The binder, an antibody Fv, covers a mixed surface on the PTS transporter subunit EIIB of Oceanivirga salmonicida: a cluster of loops, the strands beside them and a helical face rich in charged residues. Nothing here is measured, as all structures and all verdicts on binding come from computation. Residues are numbered sequentially along each chain, not by an antibody scheme.

Target sequence: MFNYLKKNKKGNDSIDAKFDANVENEKLVDDLIKYLGGIDNLVKIDNCITRLRLEVKDTSIIDDEAIEKITLGITKSSNTDVQIVIGTRIDFIANTMKNKKK

Starting design: VH: QVQLQESGPGLVKPSETLSLTCTVSGGSISDEFWSWIRQPPGKGLEWIGYILESEVKIYNPSLKSRVTISVDTAKNQFSLNLNSVTAADTAVYYCARLGYYSDDYGYSGRSMDVWGQGTPVTVSS VL: DIVMTQSPLSLPVTPGEPASMSCRSSQSRVHPYYKIFVDWYLQKPGQSPQLLIYLTSNRFSGVSDRFSGSGSGTNFTLKISRVEAEDVGVYYCMQDLLKSITFGPGTKVDIK

The two are predicted to dock like this:
Amino acid sequence: MFNYLKKNKKGNDSIDAKFDANVENEKLVDDLIKYLGGIDNLVKIDNCITRLRLEVKDTSIIDDEAIEKITLGITKSSNTDVQIVIGTRIDFIANTMKNKKK
Amino acid sequence: QVQLQESGPGLVKPSETLSLTCTVSGGSISDEFWSWIRQPPGKGLEWIGYILESEVKIYNPSLKSRVTISVDTAKNQFSLNLNSVTAADTAVYYCARLGYYSDDYGYSGRSMDVWGQGTPVTVSS
Amino acid sequence: DIVMTQSPLSLPVTPGEPASMSCRSSQSRVHPYYKIFVDWYLQKPGQSPQLLIYLTSNRFSGVSDRFSGSGSGTNFTLKISRVEAEDVGVYYCMQDLLKSITFGPGTKVDIK
């Protein structure tokens, strides 16, 4: 953290903005994983421009109401298939989830 | 290039339903957000709602009880129904695309990057 | 609901001079994940609105570099470095956050 702040003023502003966006993205992803029943419930993570397309082990442990409050909506098309509409930052969210599943 | 064109009757009687259609050309209606906006004479822009396919429909709370937005994928169109209209619903009605945009810092958002030309609607007894 | 305000509501300008207008949101975030950004739209007389600035500071394709946007938190500014006659119209700021889209009331730019 402090290492990136030792440099020039212009570089600090760019680094601070990217750091803030990454922290905000991480918070959202951590909460989504929690409401999806935890990382072990996630089987496959994919996305399109507007939504996450997830395969989970069990949709019955998902907290739909919590997800609805922080997204544009959730749809369960089977006991294992879930879509979440977010509208923004979808590529960052999907990639962060994949990295956490490793 | 994506182009949008509103169509529908220009005159609607009070208490009836205002029905408008937006035709999308030069692009697919699928996997994009589409919005309706209105502007009363001499006044500012008021967002009505948006739709993503048939699953996500979000409406302005002040209009929610009277508004329905829907998509017809086969015709590449989306539509607006506004029930129980009054003189206060007299406006120019626009359709718009909410396009996806991002910056170099990792933020992203939606912007109304394509607009129809607008269609005037008068509510008159 | 997020309320957007704009000032001034009327902005008389002289061609060749700079112009500045502001937009304010009633809050800076919804949840810890989502902060407010603004778009700026210009509606020229008799025309549909057109996108000028997205995500507070990014010029849309084809928009003159005379236009610049800035701001953070609840305060946002649109500047025109050198006003031209075709800049006449109403400038709206807009926010789109989660389940709410809100326009400001507009700043009407007219030639003196």
């Amino acid at each position: 953290m402090f290492n990136y702040l030792k440099k020039n003023k212009k570089g600090n502003d760019s680094i601070d903005a990217k750091f803030d966006a990454n922290v905000e993205n991480e918070k959202l992803v951590d909460d989504l994983i929690k409401y999806l029943g935890g990382i072990d419930n996630l089987v496959k993570i994919d996305n399109c421009i507007t939504r996450l397309r997830l395969e989970v082990k069990d949709t019955s442990i998902i907290d739909d109401e919590a997800i609805e409050k922080i997204t544009l909506g959730i749809t369960k098309s089977s006991n294992t298939d879930v879509q979440i509409v977010i509208g923004t930052r979808i590529d960052f969210i999907a990639n962060t989830m994949k990295n956490k599943k490793k | 290039q994506v182009q949008l064109q509103e169509s529908g009757p220009g005159l609607v009687k009070p208490s009836e339903t205002l029905s408008l259609t937006c035709t999308v050309s030069g692009g697919s209606i699928s996997d994009e957000f589409w919005s309706w906006i209105r502007q009363p004479p001499g006044k500012g822009l008021e967002w009505i709602g948006y739709i993503l396919e048939s699953e996500v429909k979000i409406y302005n709370p002040s209009l929610k009880s009277r508004v329905t937005i829907s998509v017809d994928t086969a015709k590449n169109q989306f539509s607006l129904n506004l029930n129980s209209v009054t003189a206060a619903d007299t406006a120019v009605y626009y359709c718009a695309r909410l396009g996806y945009y991002s910056d170099d810092y990792g933020y992203s958002g939606r912007s109304m990057d394509v607009w129809g030309q607008g269609t005037p609607v008068t509510v008159s007894s | 609901d997020i309320v957007m305000t704009q000032s001034p509501l009327s902005l008389p300008v002289t061609p060749g001079e700079p112009a500045s207008m502001s937009c304010r949101s009633s809050q800076s975030r919804v949840h810890p994940y989502y902060k407010i950004f603004v778009d700026w739209y210009l509606q020229k007389p008799g025309q549909s609105p057109q996108l000028l600035i997205y995500l507070t500071s990014n010029r849309f394709s084809g928009v003159s570099d005379r236009f610049s946007g800035s701001g953070s938190g609840t305060n946002f500014t649109l500047k025109i470095s050198r006003v031209e006659a075709e800049d006449v119209g109403v400038y709206y700021c807009m926010q789109d956050l989660l389940k709410s889209i809100t326009f400001g009331p507009g700043t009407k730019v007219d030639i003196k």

The first variant combines heavy-chain Asp31→Ser and Leu52→Pro. Asp31 hydrogen-bonds to the target's Thr50, and Leu52 rests against its Thr50 and Val85. Predicted affinity decreases sharply. No reliable pose emerges, but serine's shorter reach and proline's constraint on the backbone could each disturb the contacts around Thr50.

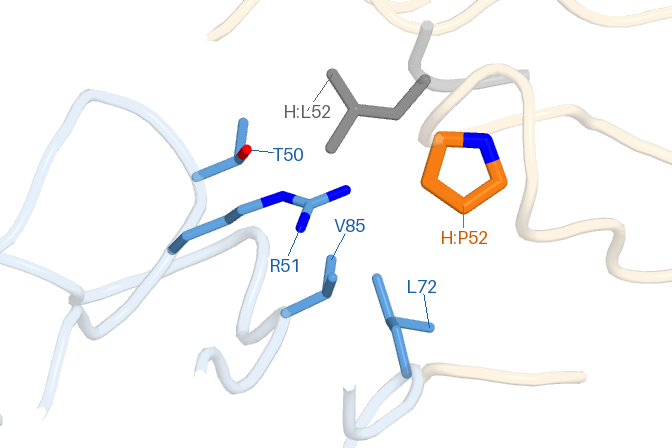
Heavy-chain Leu52→Pro near target Thr50, Arg51 and Val85, with the old side chain gray, the new one orange and target residues blue. Here and below, any dashes link polar atoms that lie close in one sampled model; a bond that most other predictions lack is treated as absent in the text.

Heavy-chain Glu55→Leu and Ser108→Ala replace, respectively, a salt bridge to the target's Arg51 and a hydrogen bond to its Arg89 backbone. The pair is predicted to boost binding and becomes the current lead. Leu55 lies against target Arg51, Thr75 and Val85, while Ala108 touches Arg89 and bonds through its backbone to Thr88. Heavy-chain Asp31 now pairs with Arg51 and reaches Cys48 and the Ile49 backbone. The design may therefore gain nonpolar contact while keeping the target's arginine compensated.

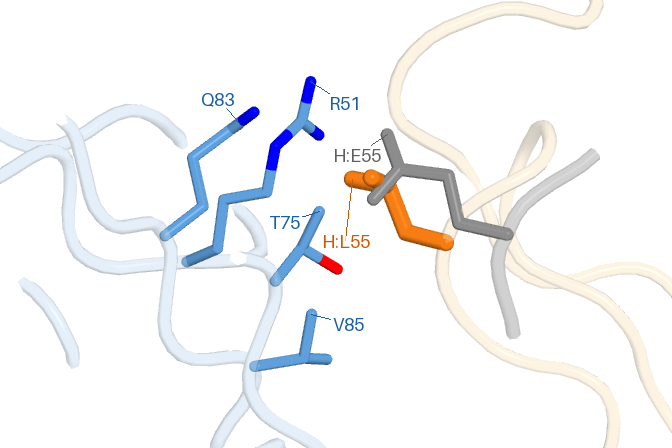
Heavy-chain Glu55→Leu beside target Arg51, Thr75, Gln83 and Val85.

In heavy-chain CDR3, Tyr105→Pro is paired with Arg110→Tyr. Tyr105 covers the target's Ser14, Ala17 and Lys18, and Arg110 only grazes its Leu72 and Gly87. This variant scores below the current lead. Pro105 gives up Ser14, Tyr110 settles on Gly87, and heavy-chain Asp31 loses target Cys48 and Ile49. That loosening outside the changed loop may account for the decline.

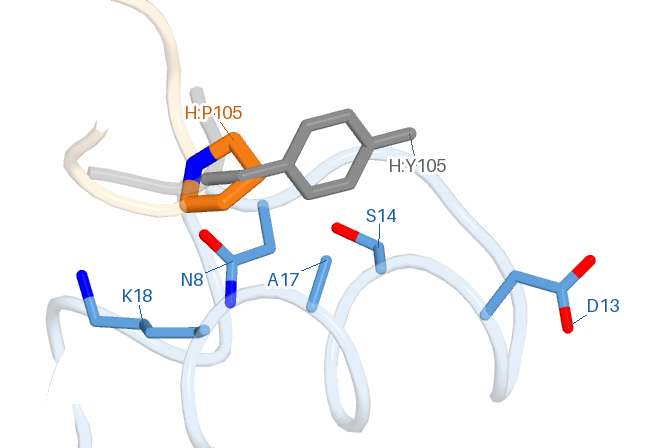
Heavy-chain Tyr105→Pro near target Ser14, Ala17 and Lys18.

Another variant joins heavy-chain Leu52→Ile, at the contact with target Thr50 and Val85, to light-chain Tyr33→Val, Tyr34→Leu and Leu98→Lys. Tyr33 spans the target's Lys27, Leu28 and Ile70 and hydrogen-bonds to its Asp31. Tyr34 touches target Leu28, Ile70 and Thr88 and bonds to the Ile70 backbone, while Leu98 meets Thr71. The set is computed to be strongly unfavorable and yields no dependable pose. Losing both rings and their hydroxyls is a plausible cause, though no change is isolated.

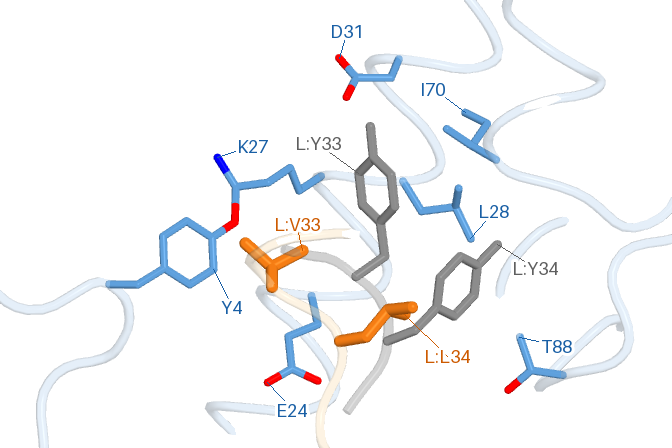
Light-chain Tyr33→Val and Tyr34→Leu, overlaid on the earlier pose, near target Lys27, Leu28, Asp31 and Ile70.

Heavy-chain Leu55→Ile alters the contact with target Arg51, Thr75 and Val85, and the accompanying Tyr107→Pro removes a ring that sits on target Ala21 and hydrogen-bonds to Glu24. The variant is predicted to bind more weakly. The pose shifts, leaving Ile55 only brushing its patch and pulling heavy-chain Tyr105 off target Ser14 and Ala17. A new backbone bond from Pro107 to the target's Arg89 apparently does not compensate.

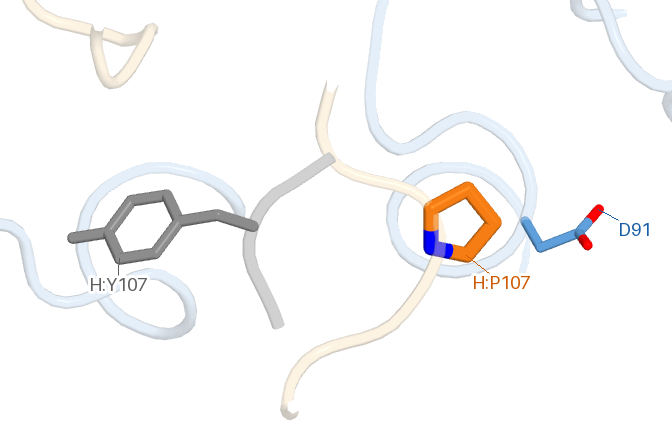
Heavy-chain Tyr107→Pro near target Asp91, with the old binder overlaid on the new pose.

The heavy chain next receives Leu52→Thr, Val56→Phe, Tyr100→Leu and Arg110→Lys. On the target, Leu52 touches Thr50 and Val85, Val56 touches Leu72 and Val85, Tyr100 meets Ile49 and Thr88, and Arg110 skims Leu72 and Gly87. The result scores far below the current lead. In a shifted pose, Phe56 spreads over target Gly73, Ile74, Thr75 and Val85, Leu100 moves to Gly87, and Thr52 and Lys110 find no stable partner. Heavy-chain Asp31 loses hydrogen bonds to target Ile49 and Thr50, suggesting that the new packing displaces a more valuable contact.

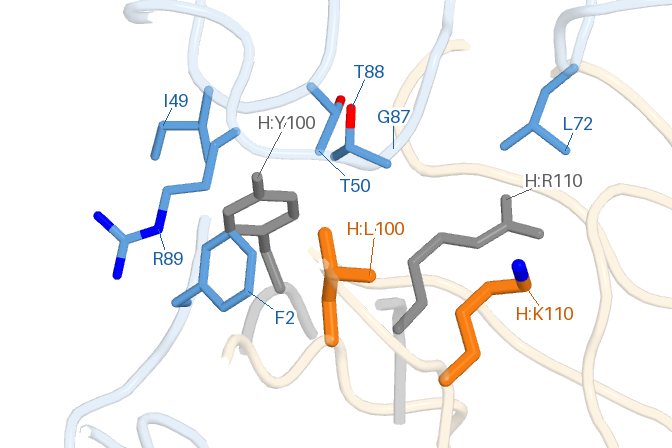
Heavy-chain Tyr100→Leu and Arg110→Lys near target Ile49, Thr50, Gly87 and Thr88.

Heavy-chain Asp31→Ser, Leu52→Phe and Glu53→Val are then combined with light-chain Tyr33→Lys. Both acids form salt bridges with the target's Arg51, Leu52 adjoins its Thr50 and Val85, and Tyr33 lies across its Lys27, Leu28, Asp31 and Ile70. These changes are predicted to diminish binding greatly, and the complex cannot be modelled with confidence. Leaving target Arg51 without its acidic partners and placing a lysine near Lys27 could both contribute.

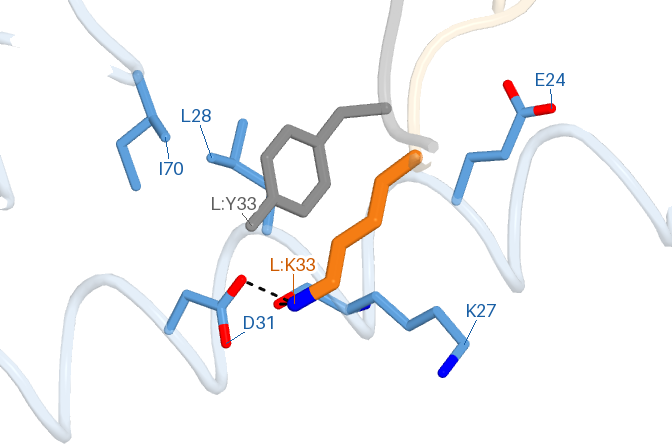
Light-chain Tyr33→Lys near target Lys27, Leu28, Asp31 and Ile70.

Heavy-chain Tyr105→Pro, at the contact with target Ser14, Ala17 and Lys18, returns with Glu32→Gln, whose original side chain hardly reaches target Thr50. Predicted affinity is essentially unchanged, so the current lead stays. Gln32 remains marginal, Pro105 keeps Ala17 and Lys18, and heavy-chain Tyr107 loses its bond to target Glu24. The ring at position 105 appears dispensable.

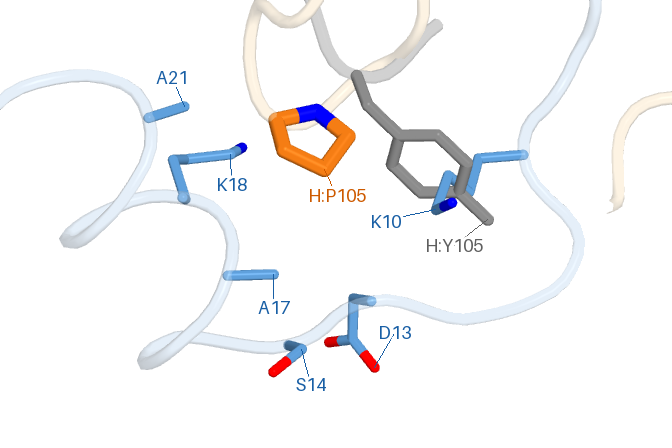
Heavy-chain Tyr105→Pro beside target Ser14, Ala17, Lys18 and Ala21.

Heavy-chain Tyr105→Gly removes that same side chain altogether, while Leu52→Ile reshapes the contact with target Thr50 and Val85. The variant scores about level with the current lead. Ile52 retains Thr50 alone, and Gly105 scarcely meets the target's helix. This suggests that position 105 contributes little and that position 52 accepts a similar aliphatic residue.

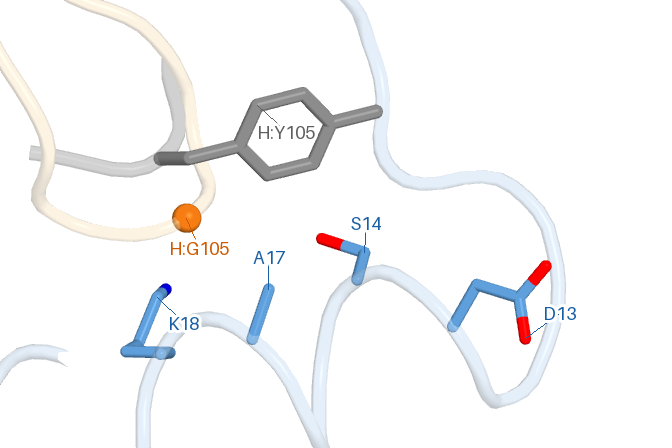
Heavy-chain Tyr105→Gly near target Ser14, Ala17 and Lys18.

Heavy-chain Glu53→Gln, Asp104→Glu and Ala108→Trp come together with light-chain Tyr33→Val. The original residues respectively pair with target Arg51, graze Lys18, contact Thr88 and Arg89, and span Lys27, Leu28, Asp31 and Ile70. Predicted affinity decreases steeply. Gln53 loses the target, Glu104 stays peripheral, and Val33 keeps only target Lys27 and Leu28. Although Trp108 lies against Thr88 and Arg89, heavy-chain Asp31 sheds hydrogen bonds to the target, so the cost probably arises on both chains.

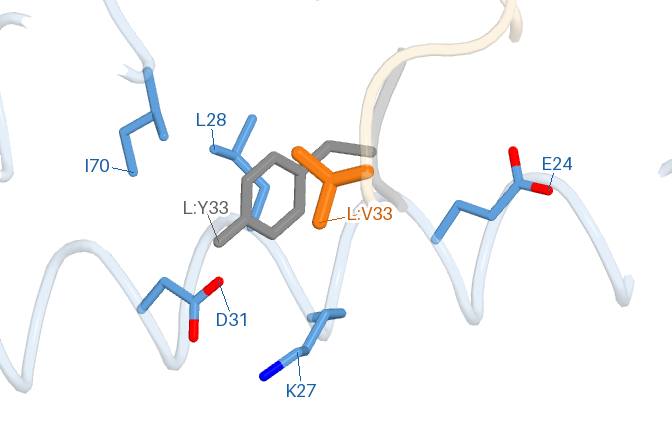
Light-chain Tyr33→Val beside target Lys27, Leu28, Asp31 and Ile70.

Heavy-chain Asp31→Phe and Ala108→Lys enlarge a residue that engages target Cys48 through Arg51 and another that nestles against Thr88 and Arg89. The combination is computed to be highly unfavorable. Phe31 touches only Ile49, Lys108 makes faint contact, and heavy-chain Phe33 and Leu52 leave target Val85. A phenyl ring cannot reproduce the aspartate's polar bonds, and the lysine may be repelled by the target's Arg89.

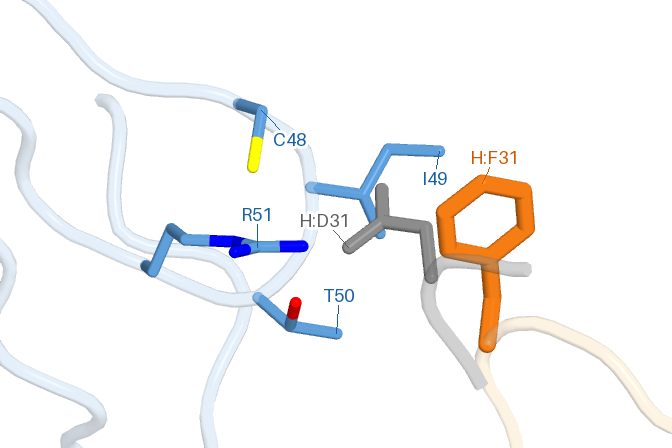
Heavy-chain Asp31→Phe near target Cys48, Ile49, Thr50 and Arg51.

Heavy-chain Asp31→Ser changes the same contact with target Cys48 through Arg51, this time alongside Leu55→Tyr at the Arg51, Thr75 and Val85 patch. This variant is predicted to bind more weakly. Ser31 just skims Thr50, Tyr55 holds only Arg51, and heavy-chain Glu53 loses its salt bridge. The target's arginine is again stripped of its acidic partners, a likely source of the decrease.

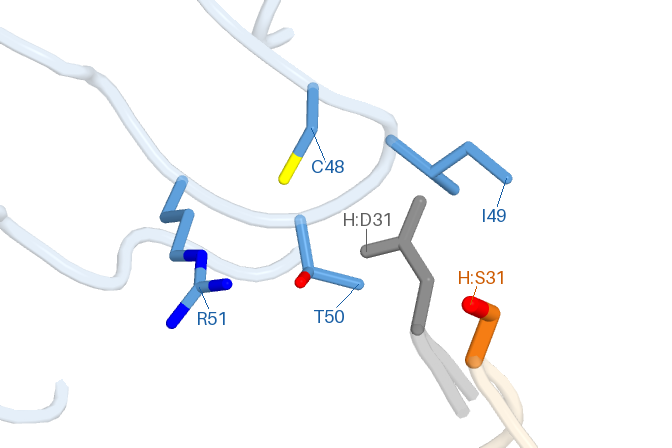
Heavy-chain Asp31→Ser near target Cys48, Ile49, Thr50 and Arg51.

Heavy-chain Leu55→Ile, on that same target patch, is paired with light-chain Ser100→Thr, at a position with no lasting target contact. The pair is computed to be roughly neutral. Thr100 remains uninvolved and Ile55 touches only the target's Arg51, so the exact packing at position 55 seems to matter little.

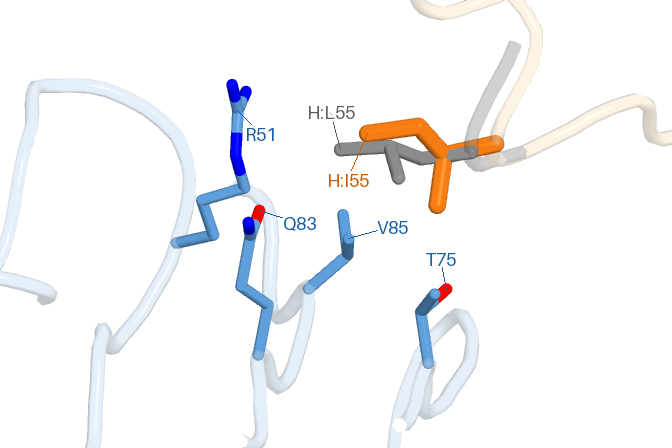
Heavy-chain Leu55→Ile beside target Arg51, Thr75, Gln83 and Val85.

Heavy-chain Leu52→Val and Leu55→Phe alter the two leucines that share the target's Val85, one also touching Thr50 and the other Arg51 and Thr75. Predicted affinity holds about steady, and the current lead is kept. Val52 preserves its predecessor's contacts, while Phe55 lies on target Ile74, Thr75 and Val85. The patch appears to accommodate nonpolar side chains of different sizes.

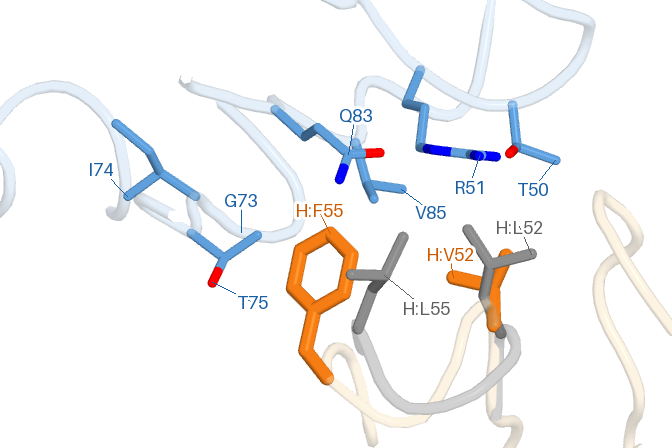
Heavy-chain Leu55→Phe and Leu52→Val near target Thr50, Ile74, Thr75 and Val85.

Heavy-chain Glu32→Gln is now combined with Arg110→Tyr. Both original residues sit at the limit of contact, Glu32 with target Thr50 and Arg110 with Leu72 and Gly87. The variant scores above the current lead and replaces it. Gln32 is still marginal, but Tyr110 covers target Gly87 and hydrogen-bonds to the Ile49 backbone, and heavy-chain Tyr100 gains a bond to target Asp91. These bonds may explain the gain, but Tyr110 made no such bond in the lower-scoring variant with Pro105, so its value seems to depend on context.

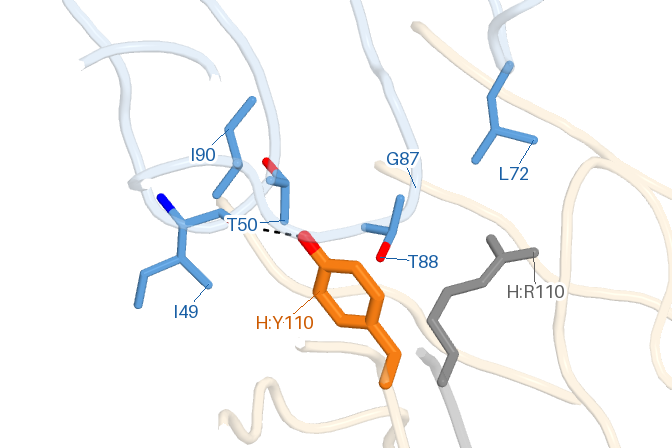
Heavy-chain Arg110→Tyr near target Ile49, Thr50, Leu72 and Gly87.

On this background, heavy-chain CDR3 takes Tyr101→Leu, Asp104→Pro, Tyr105→Pro and Tyr107→Glu. Tyr101 has no regular partner, Asp104 grazes target Lys18, Tyr105 touches Ala17 and Lys18, and Tyr107 meets Ala21 and bonds to Glu24. Predicted affinity increases, making this the current lead. Leu101 stays free, Pro105 touches target Lys18, Pro104 and Glu107 brush Phe92, and heavy-chain Ala108 gains a backbone bond to target Arg89. The sparse side-chain contacts do not explain the gain, though the prolines may stiffen the loop in a suitable shape.

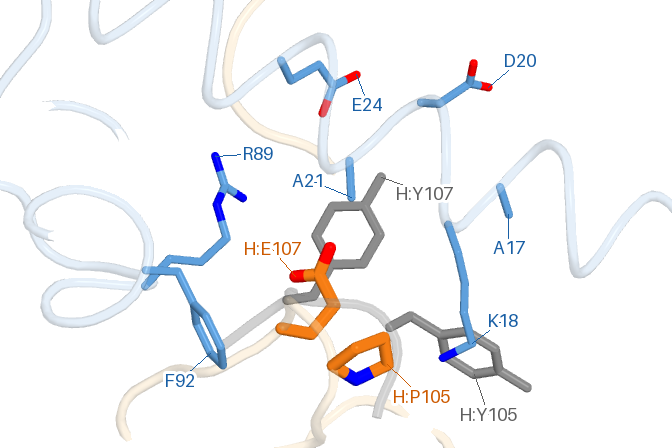
Heavy-chain Tyr107→Glu and Tyr105→Pro near target Lys18, Ala21, Arg89 and Phe92.

Heavy-chain Tyr50→Gly is combined with light-chain Tyr33→Trp. Tyr50 only skims the target's Leu72, whereas Tyr33 covers its Lys27, Leu28 and Ile70 and bonds to its Asp31 and Arg89. The variant is predicted to bind much more weakly and has no trustworthy pose. Tryptophan lacks the hydroxyl suited to target Asp31, and glycine may undermine the heavy chain's own packing, but the two effects cannot be separated.

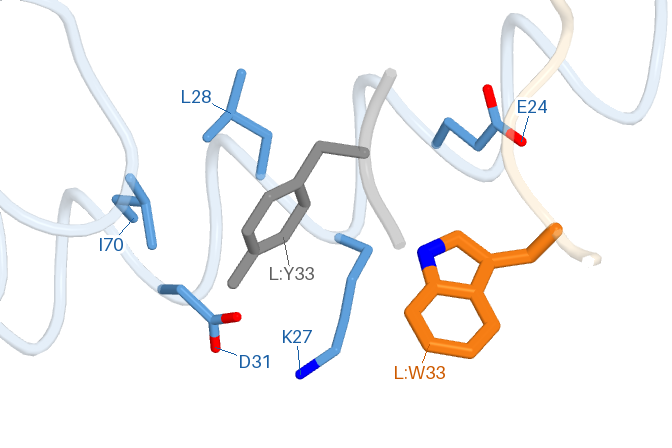
Light-chain Tyr33→Trp, overlaid on the earlier pose, near target Lys27, Leu28, Asp31 and Ile70.

The best design overall carries heavy-chain Glu32→Gln, Glu55→Leu, Tyr101→Leu, Asp104→Pro, Tyr105→Pro, Tyr107→Glu, Ser108→Ala and Arg110→Tyr, with the light chain unchanged. It scores far above the starting design, and its interface is modelled with confidence.

Final design: VH: QVQLQESGPGLVKPSETLSLTCTVSGGSISDQFWSWIRQPPGKGLEWIGYILESLVKIYNPSLKSRVTISVDTAKNQFSLNLNSVTAADTAVYYCARLGYLSDPPGEAGYSMDVWGQGTPVTVSS VL: DIVMTQSPLSLPVTPGEPASMSCRSSQSRVHPYYKIFVDWYLQKPGQSPQLLIYLTSNRFSGVSDRFSGSGSGTNFTLKISRVEAEDVGVYYCMQDLLKSITFGPGTKVDIK

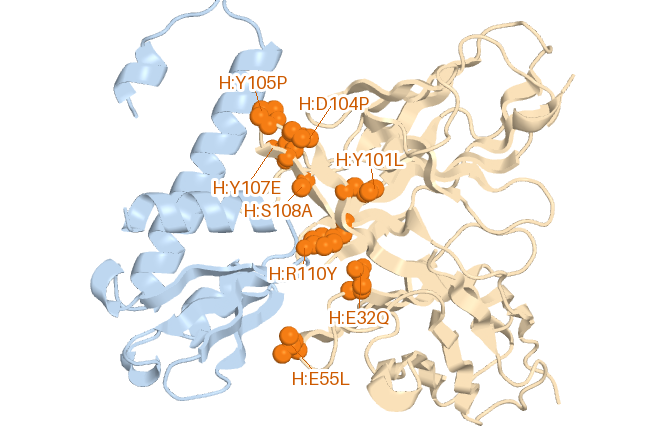
The final complex, with the target pale blue, the binder pale orange and side chains that differ from the start as orange spheres.

For this target, the predictions favor acids at heavy-chain positions 31 and 53 to pair with target Arg51, with heavy-chain Asp31 also bonding to the Ile49 and Thr50 backbone. They favor light-chain Tyr33 and Tyr34 over target Leu28 and Ile70, with the former bonding to target Asp31. Every variant that replaces one of these residues scores lower, although always with other changes present. The target's patch around Thr75 and Val85 suits nonpolar residues: leucine, isoleucine or valine at heavy-chain position 52, and leucine, isoleucine or phenylalanine at 55.

In heavy-chain CDR3, the predictions favor a small residue at 108, whose backbone meets target Thr88 and Arg89, and, in the right context, tyrosines at 100 and 110 that bond to target Asp91 and Ile49. The rings at 105 and 107 can be given up when the loop is suitably remodelled. They argue against bulk or positive charge at 108, against proline, threonine or phenylalanine at 52, and against stripping the target's Arg51 of its acidic partners.